The target was the sulfur carrier protein TusA from Enterobacterales.

Target sequence: MILNLIGLRCPEPIMVIRKTIRNIKKNEKILVLSDDPATKRDIPNFCYFMEHQLLKHEITIKPYRFLLKKGL

Starting antibody Fv, with the heavy and light chains each numbered sequentially: VH: QVQLVQSGAELKKPGSSVKVSCKASGYTFSTDDINWVKQAPGQGLEWIGRIVIDLDTIHYNQDFKDKATLTVDKSTNTAYMELSSLRSEDTAVYYCARMEDIENSDWGQGTLVTVSS VL: DIQMTQSPSTLSASVGDRVTITCKASENVYYLVSWYQQKPGKAPKLLIYGAKRLQTGVPSRFSGSGSGTDFTLTISSLQPDDFATYYCGQTYNDPYTFGQGTKVEVK

In silico complex, binder last:
Amino acid sequence: MILNLIGLRCPEPIMVIRKTIRNIKKNEKILVLSDDPATKRDIPNFCYFMEHQLLKHEITIKPYRFLLKKGL
Amino acid sequence: QVQLVQSGAELKKPGSSVKVSCKASGYTFSTDDINWVKQAPGQGLEWIGRIVIDLDTIHYNQDFKDKATLTVDKSTNTAYMELSSLRSEDTAVYYCARMEDIENSDWGQGTLVTVSS
Amino acid sequence: DIQMTQSPSTLSASVGDRVTITCKASENVYYLVSWYQQKPGKAPKLLIYGAKRLQTGVPSRFSGSGSGTDFTLTISSLQPDDFATYYCGQTYNDPYTFGQGTKVEVK
């Protein structure tokens, strides 16, 4: 599943990610696209606190890419 | 099940080049990045770069951008690292590794490259 | 570049000891830290990923903790197979970087 959040700004990216990940099954993956610099901090923190995995990410050039896997 | 198998040891003269191979099996090759790591004798680990296979992009450690060239052959599930203009400081064991796929991370067995006059 | 600083550089221990190795990042790497074990002549072996998650097949005496800049690898009861060199590594930002290593040797 690809989730395109380009153009969204804090707090909207995390709100959309949280809604989306709530509606998928454990171990399903989401590829998030973003251009908000705040997501470099907010997505790792979201995955840590919500017990999801950030499998990999690309933050050196825009759009930023984050591959998430739903945990608990 | 996941395996990264590297080519054998190389003995090279200064100024030459070497191409190390890393053949992947036991997973879908395009799903994970292939990283390359240097370990000089008695030293720690130094990241050279990675190939993001599904995006066909390459990230280099700036210290290696003029030394290493990373390529991939998707038809044979094989990644390559070429070291150019070899010097004695390039003597090391070189590893390929899956570092971002945490659940199935694995390292190749290593390839010793020895540069001597 | 994000520097990873391990302590101690060398640790002498006996079988049965609780061993603690620390790793400090020069910048926030969140939880994107892995721990590796390496024995002489062998490739590094992943022990812990995501700061705290145990890799499949790794004995439960190994555990990881921390986030942000401060990380810890713990061996609850050292076994003969655990004498090795340990590295932390971060995969938050390029270039990926490793700690300088901690050698755990027989007392």

All structures and binding effects described here came from computation rather than measurement.

With light Y30F and R53W applied, predicted binding to the target fell sharply. In the starting design, light Y30 in CDR-L1 lay against target helix residues R41, P44 and N45, while light R53 in CDR-L2 touched target Q53 and hydrogen-bonded to the backbone of target H52. The edits removed a hydroxyl and a positive charge, but the candidate could not be placed reliably, leaving the cause open.

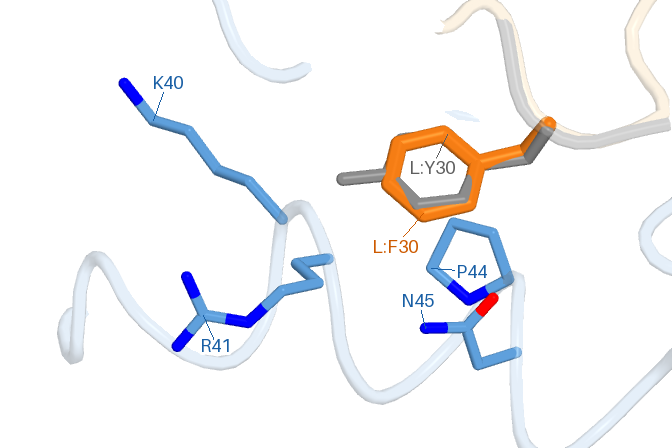
Light Y30F beside target K40, R41, P44 and N45, with the old side chain gray, the new one orange and target residues blue. Each close-up shows one of several predicted models, with close polar atoms joined by dashes; the text goes by what most predictions agree on, which may be fewer bonds.

The candidate with heavy D33R and light Y30N and D94Q was set against the incumbent, still the starting design, and its predicted binding was far inferior. Heavy D33 in CDR-H1 had formed a salt bridge with target K56, whereas light D94 had only grazed target T60. No dependable pose emerged, though putting arginine beside a lysine and shrinking light Y30 were both plausible costs.

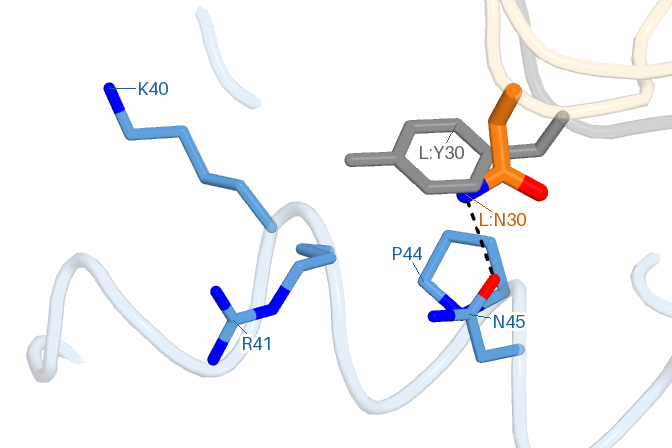
Light Y30N beside target K40, R41, P44 and N45.

Introducing light Y49H and Y92L was predicted to weaken binding greatly. Framework residue light Y49 had hardly reached target Q53. Light Y92 in CDR-L3 was more engaged, resting on target I59 and hydrogen-bonding through its backbone to target H57. Losing that ring may have mattered, but the new contacts were too uncertain to tell.

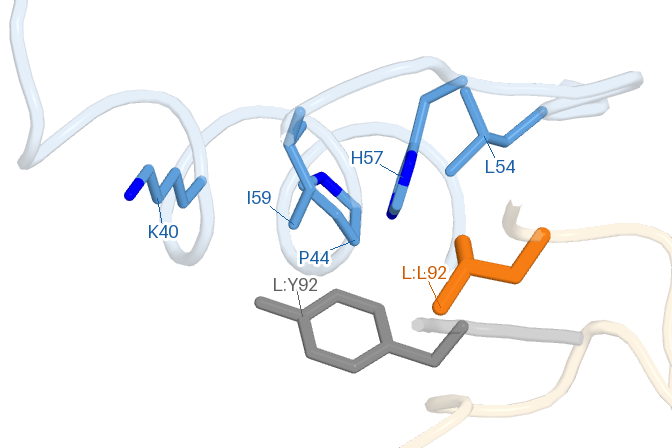
Light Y92L with target K40, P44, L54, H57 and I59.

In the candidate with light Y30H, L32I and D94L, the modelled interaction was much weakened. Light L32 had leaned on target L54, and isoleucine, which branches closer to the backbone, may have fitted differently. Without a trustworthy pose, this could not be separated from the other two edits.

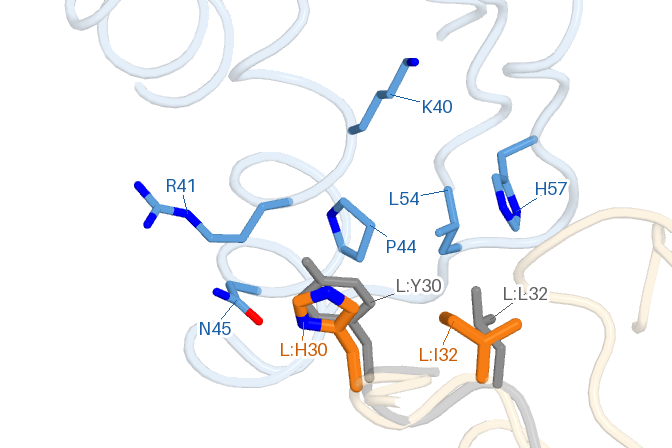
Light Y30H and L32I with target K40, R41, P44, N45, L54 and H57.

With light Y30L and N93L applied, predicted binding was enhanced. Light L30 kept contact with target R41 and P44 but gave up N45. Light L93 settled against target I59, where the asparagine had merely brushed target T60. Leucine plausibly suited both sites, since proline, isoleucine and the stem of arginine all offer nonpolar surface.

Light Y31 also gained a hydrogen bond to the backbone of target P44, and the light T91 backbone gained one to target H57. Heavy E100, light L32 and light R53 loosened their contacts. This candidate became the incumbent, with the credit belonging to the pair of edits.

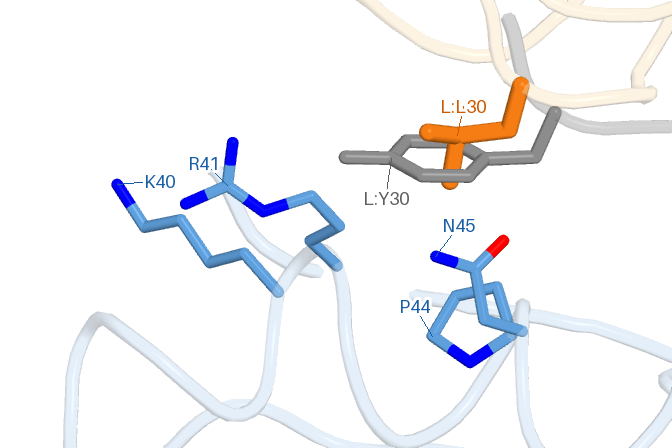
Light Y30L beside target K40, R41, P44 and N45.

Set against the new incumbent, the candidate with heavy V52K and light Y92F was inferior in predicted binding. Heavy K52 in CDR-H2 lay against target E58, which valine had scarcely reached, but made no salt bridge. Light F92 retained the contacts with target H57 and I59 but lacked the hydrogen bond that tyrosine now made to the backbone of target K40. That suggested a role for the hydroxyl, although the lysine may also have hurt.

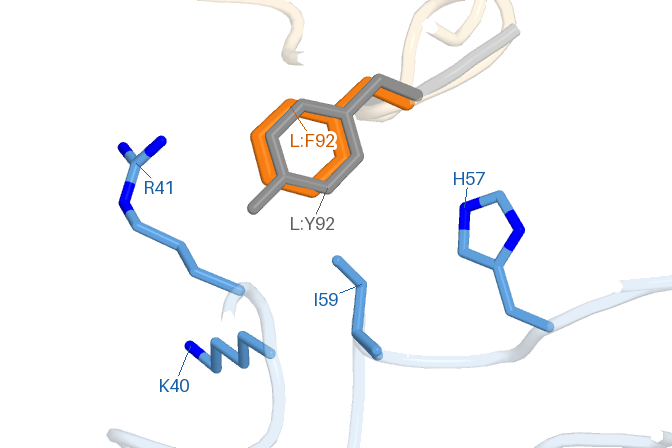
Light Y92F with target K40, R41, H57 and I59.

Introducing heavy R50H with light Y49W and R53Q was expected to weaken binding substantially. Heavy R50 in CDR-H2 had formed a salt bridge with target E58, which the shorter, mostly neutral histidine only skimmed. Light positions 49 and 53 made little or no contact before or after, so the lost bridge was the likeliest explanation.

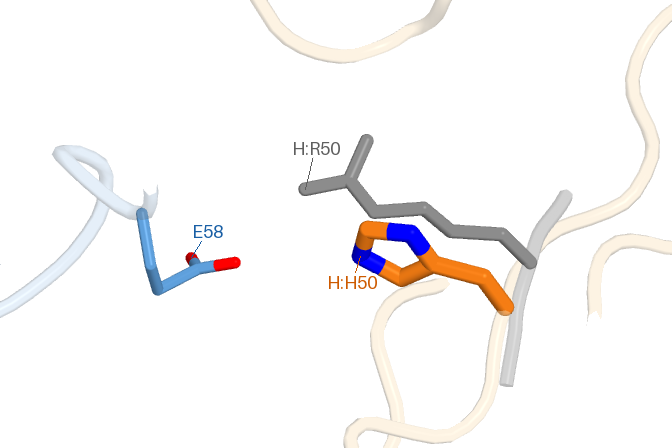
Heavy R50H beside target E58.

In the candidate with heavy D54V and L55E, the computed interaction was about the same, and the incumbent stayed. Valine gave up the salt bridge from heavy D54 to target K56. Heavy E55 still lay along target R65, as leucine had, and added a salt bridge to it. One ion pair in CDR-H2 may have compensated for the other.

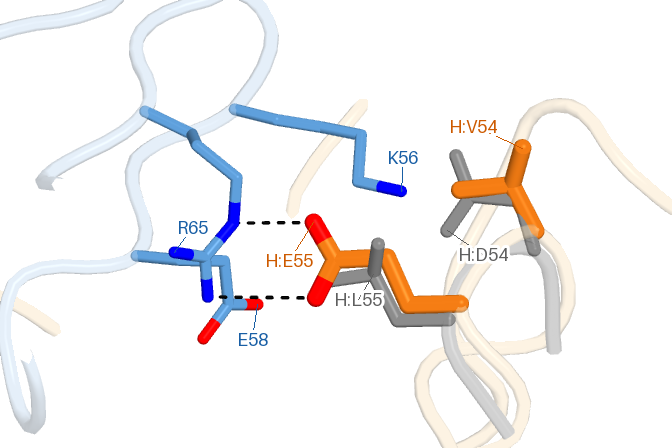
Heavy L55E and D54V with target K56, E58 and R65.

With heavy L55Y and light T91W applied, predicted binding was reduced. Heavy position 55 still rested on target R65, and light position 91 kept its backbone hydrogen bond to target H57. The larger rings added no contacts, and the interactions seen did not explain the decline.

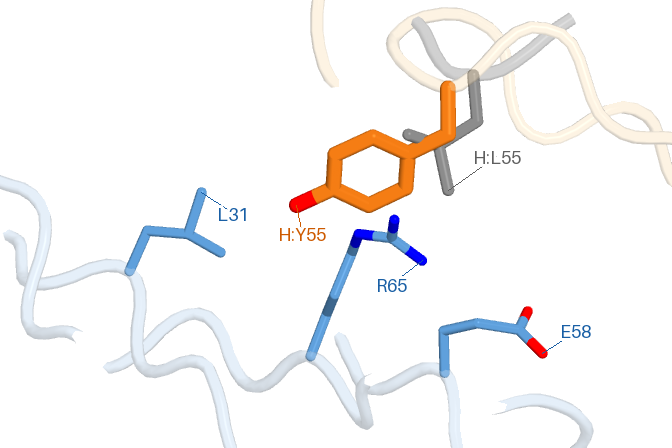
Heavy L55Y with target L31, E58 and R65.

The candidate with heavy L55I and light Y92M proved far inferior to the incumbent in modelled binding. Heavy I55 stayed against target R65, and heavy D54 gained a salt bridge to that arginine. Light M92, however, kept only its backbone bond to target H57, losing the contacts with target K40 and I59, and light T91 lost its own bond to target H57. The tyrosine may therefore have helped to position the surrounding loop.

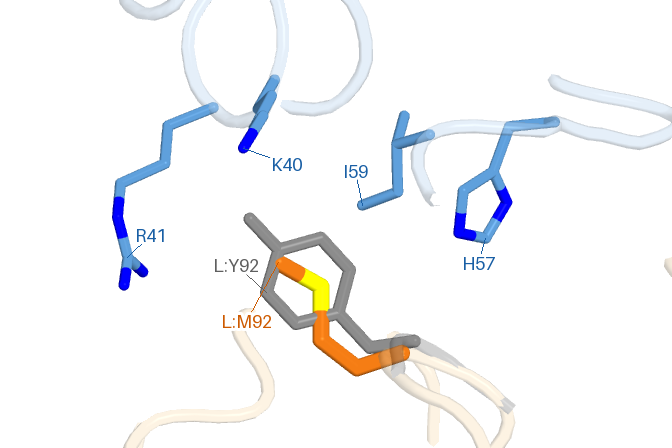
Light Y92M with target K40, R41, H57 and I59.

Introducing heavy D33L, H59S and D101W was predicted to weaken binding severely. The edits removed the acid that paired with target K56, shortened a side chain that hydrogen-bonded to target E58, and put a bulky ring in CDR-H3 near target Q53, L54 and L55. Any of these could have contributed, as no reliable pose was found.

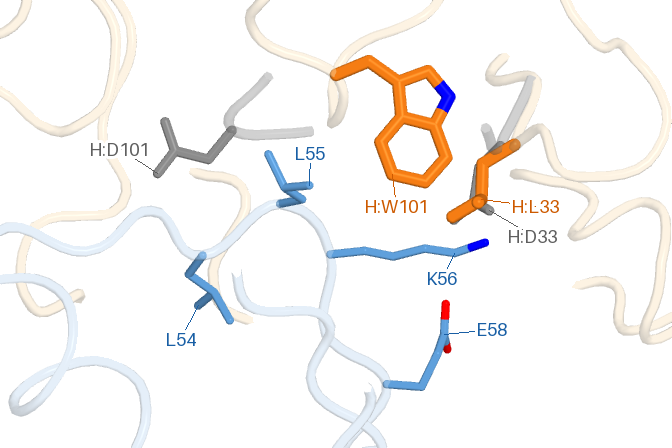
Heavy D101W and D33L, overlaid on the earlier design's pose, with target L54, L55, K56 and E58.

In the candidate with light L32F and Y92H, the predicted interaction was greatly weakened. Light L32 had been only loosely in touch with target L54 and H57. Histidine at light position 92 may have been too short to span target K40 and I59 as tyrosine did, but the pose was too uncertain to confirm this.

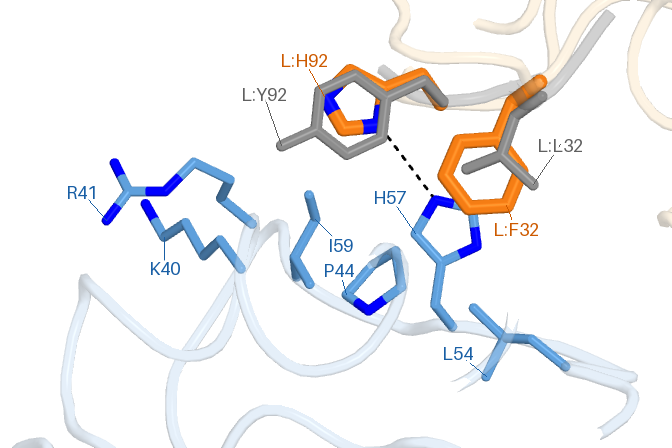
Light Y92H and L32F with target K40, R41, P44, L54, H57 and I59.

With light L30F, G50K and Y92A applied, computed binding dropped steeply. The edits enlarged the residue against target R41 and P44, added a long side chain near target Y48, and removed the ring beside target I59. Crowding and lost contact were both possible, though no credible placement was available to check them.

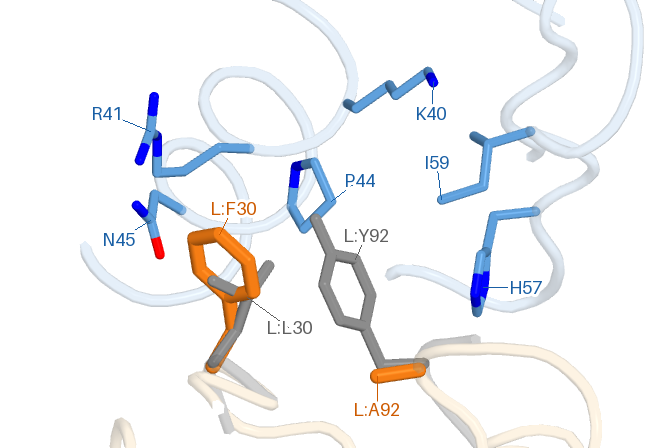
Light L30F and Y92A, overlaid on the earlier design's pose, with target K40, R41, P44, N45, H57 and I59.

The candidate with heavy T31D, T57S and I102T was set against the incumbent, and its predicted binding was far superior. Heavy T31 in CDR-H1 had only grazed target K56, whereas aspartate formed a salt bridge with target K29 and a backbone hydrogen bond to target K56. Heavy S57 hydrogen-bonded to target E58, where threonine had made no lasting contact.

Heavy T102 relinquished isoleucine's close contact with target L55, while light Y92 drew against target K40. The new polar bonds plausibly outweighed the loss, though no edit was tested alone. All three were carried into the new incumbent.

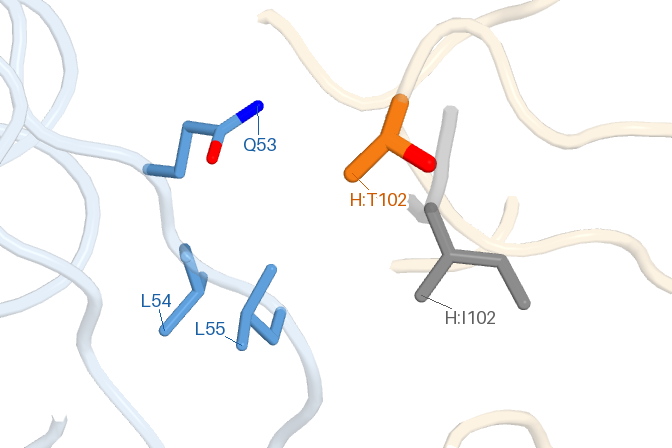
Heavy I102T beside target Q53, L54 and L55.

Introducing heavy D101K and N104I was predicted to improve binding, and both edits were kept. Heavy D101 had just brushed target L54, but lysine lay against target Q53 and L55, probably helped by its long hydrocarbon stem. Neighbouring heavy T102 now pressed on target L54 and H57. Contacts from heavy L55 to target R65 and light K52 to target Y48 loosened. Heavy position 104 had no stable target contact in either form, so any contribution was presumably indirect.

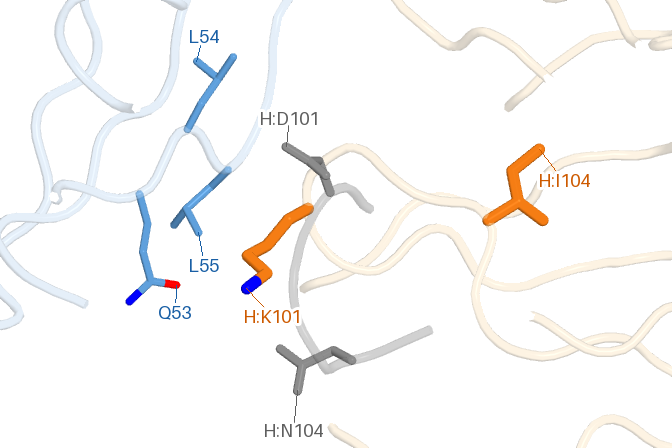
Heavy D101K and N104I with target Q53, L54 and L55.

This candidate was the best overall, with a confidently modelled interface and far better predicted binding than the start. It carried heavy T31D, T57S, D101K, I102T and N104I, together with light Y30L and N93L.

Final sequence: VH: QVQLVQSGAELKKPGSSVKVSCKASGYTFSDDDINWVKQAPGQGLEWIGRIVIDLDSIHYNQDFKDKATLTVDKSTNTAYMELSSLRSEDTAVYYCARMEKTEISDWGQGTLVTVSS VL: DIQMTQSPSTLSASVGDRVTITCKASENVLYLVSWYQQKPGKAPKLLIYGAKRLQTGVPSRFSGSGSGTDFTLTISSLQPDDFATYYCGQTYLDPYTFGQGTKVEVK

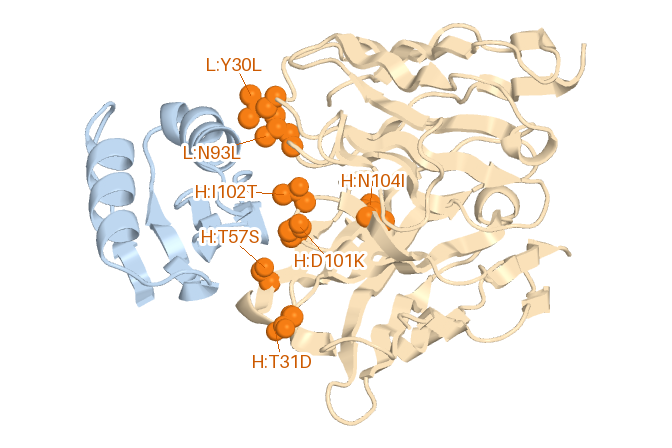
The final complex, with the target pale blue, the binder pale orange and side chains that differ from the start shown as orange spheres.

The predictions favored a binder that gripped the target strand from Q53 to E58 along with the nearby helix. On the strand, target K56 was best met by acids at heavy 33 and 54, and target E58 by hydrogen-bond donors such as heavy S57 and H59. Heavy R50 also appeared worth keeping, although it finally bonded to the backbone of target H57. Heavy K101 and T102 supplied a long and a compact side chain to cover the strand's earlier stretch.

On the light chain, the predictions favored leucines at 30 and 93, against target P44 and I59, and tyrosine at 31, against target P44 and Y48. Light Y92 linked target K40, H57 and I59, and every candidate that replaced it fared worse. They argued against removing heavy D33, giving up salt bridges without compensation, and adding large aromatic rings around the interface. Because edits always came in groups, these preferences were firmer for the combinations than for any single residue.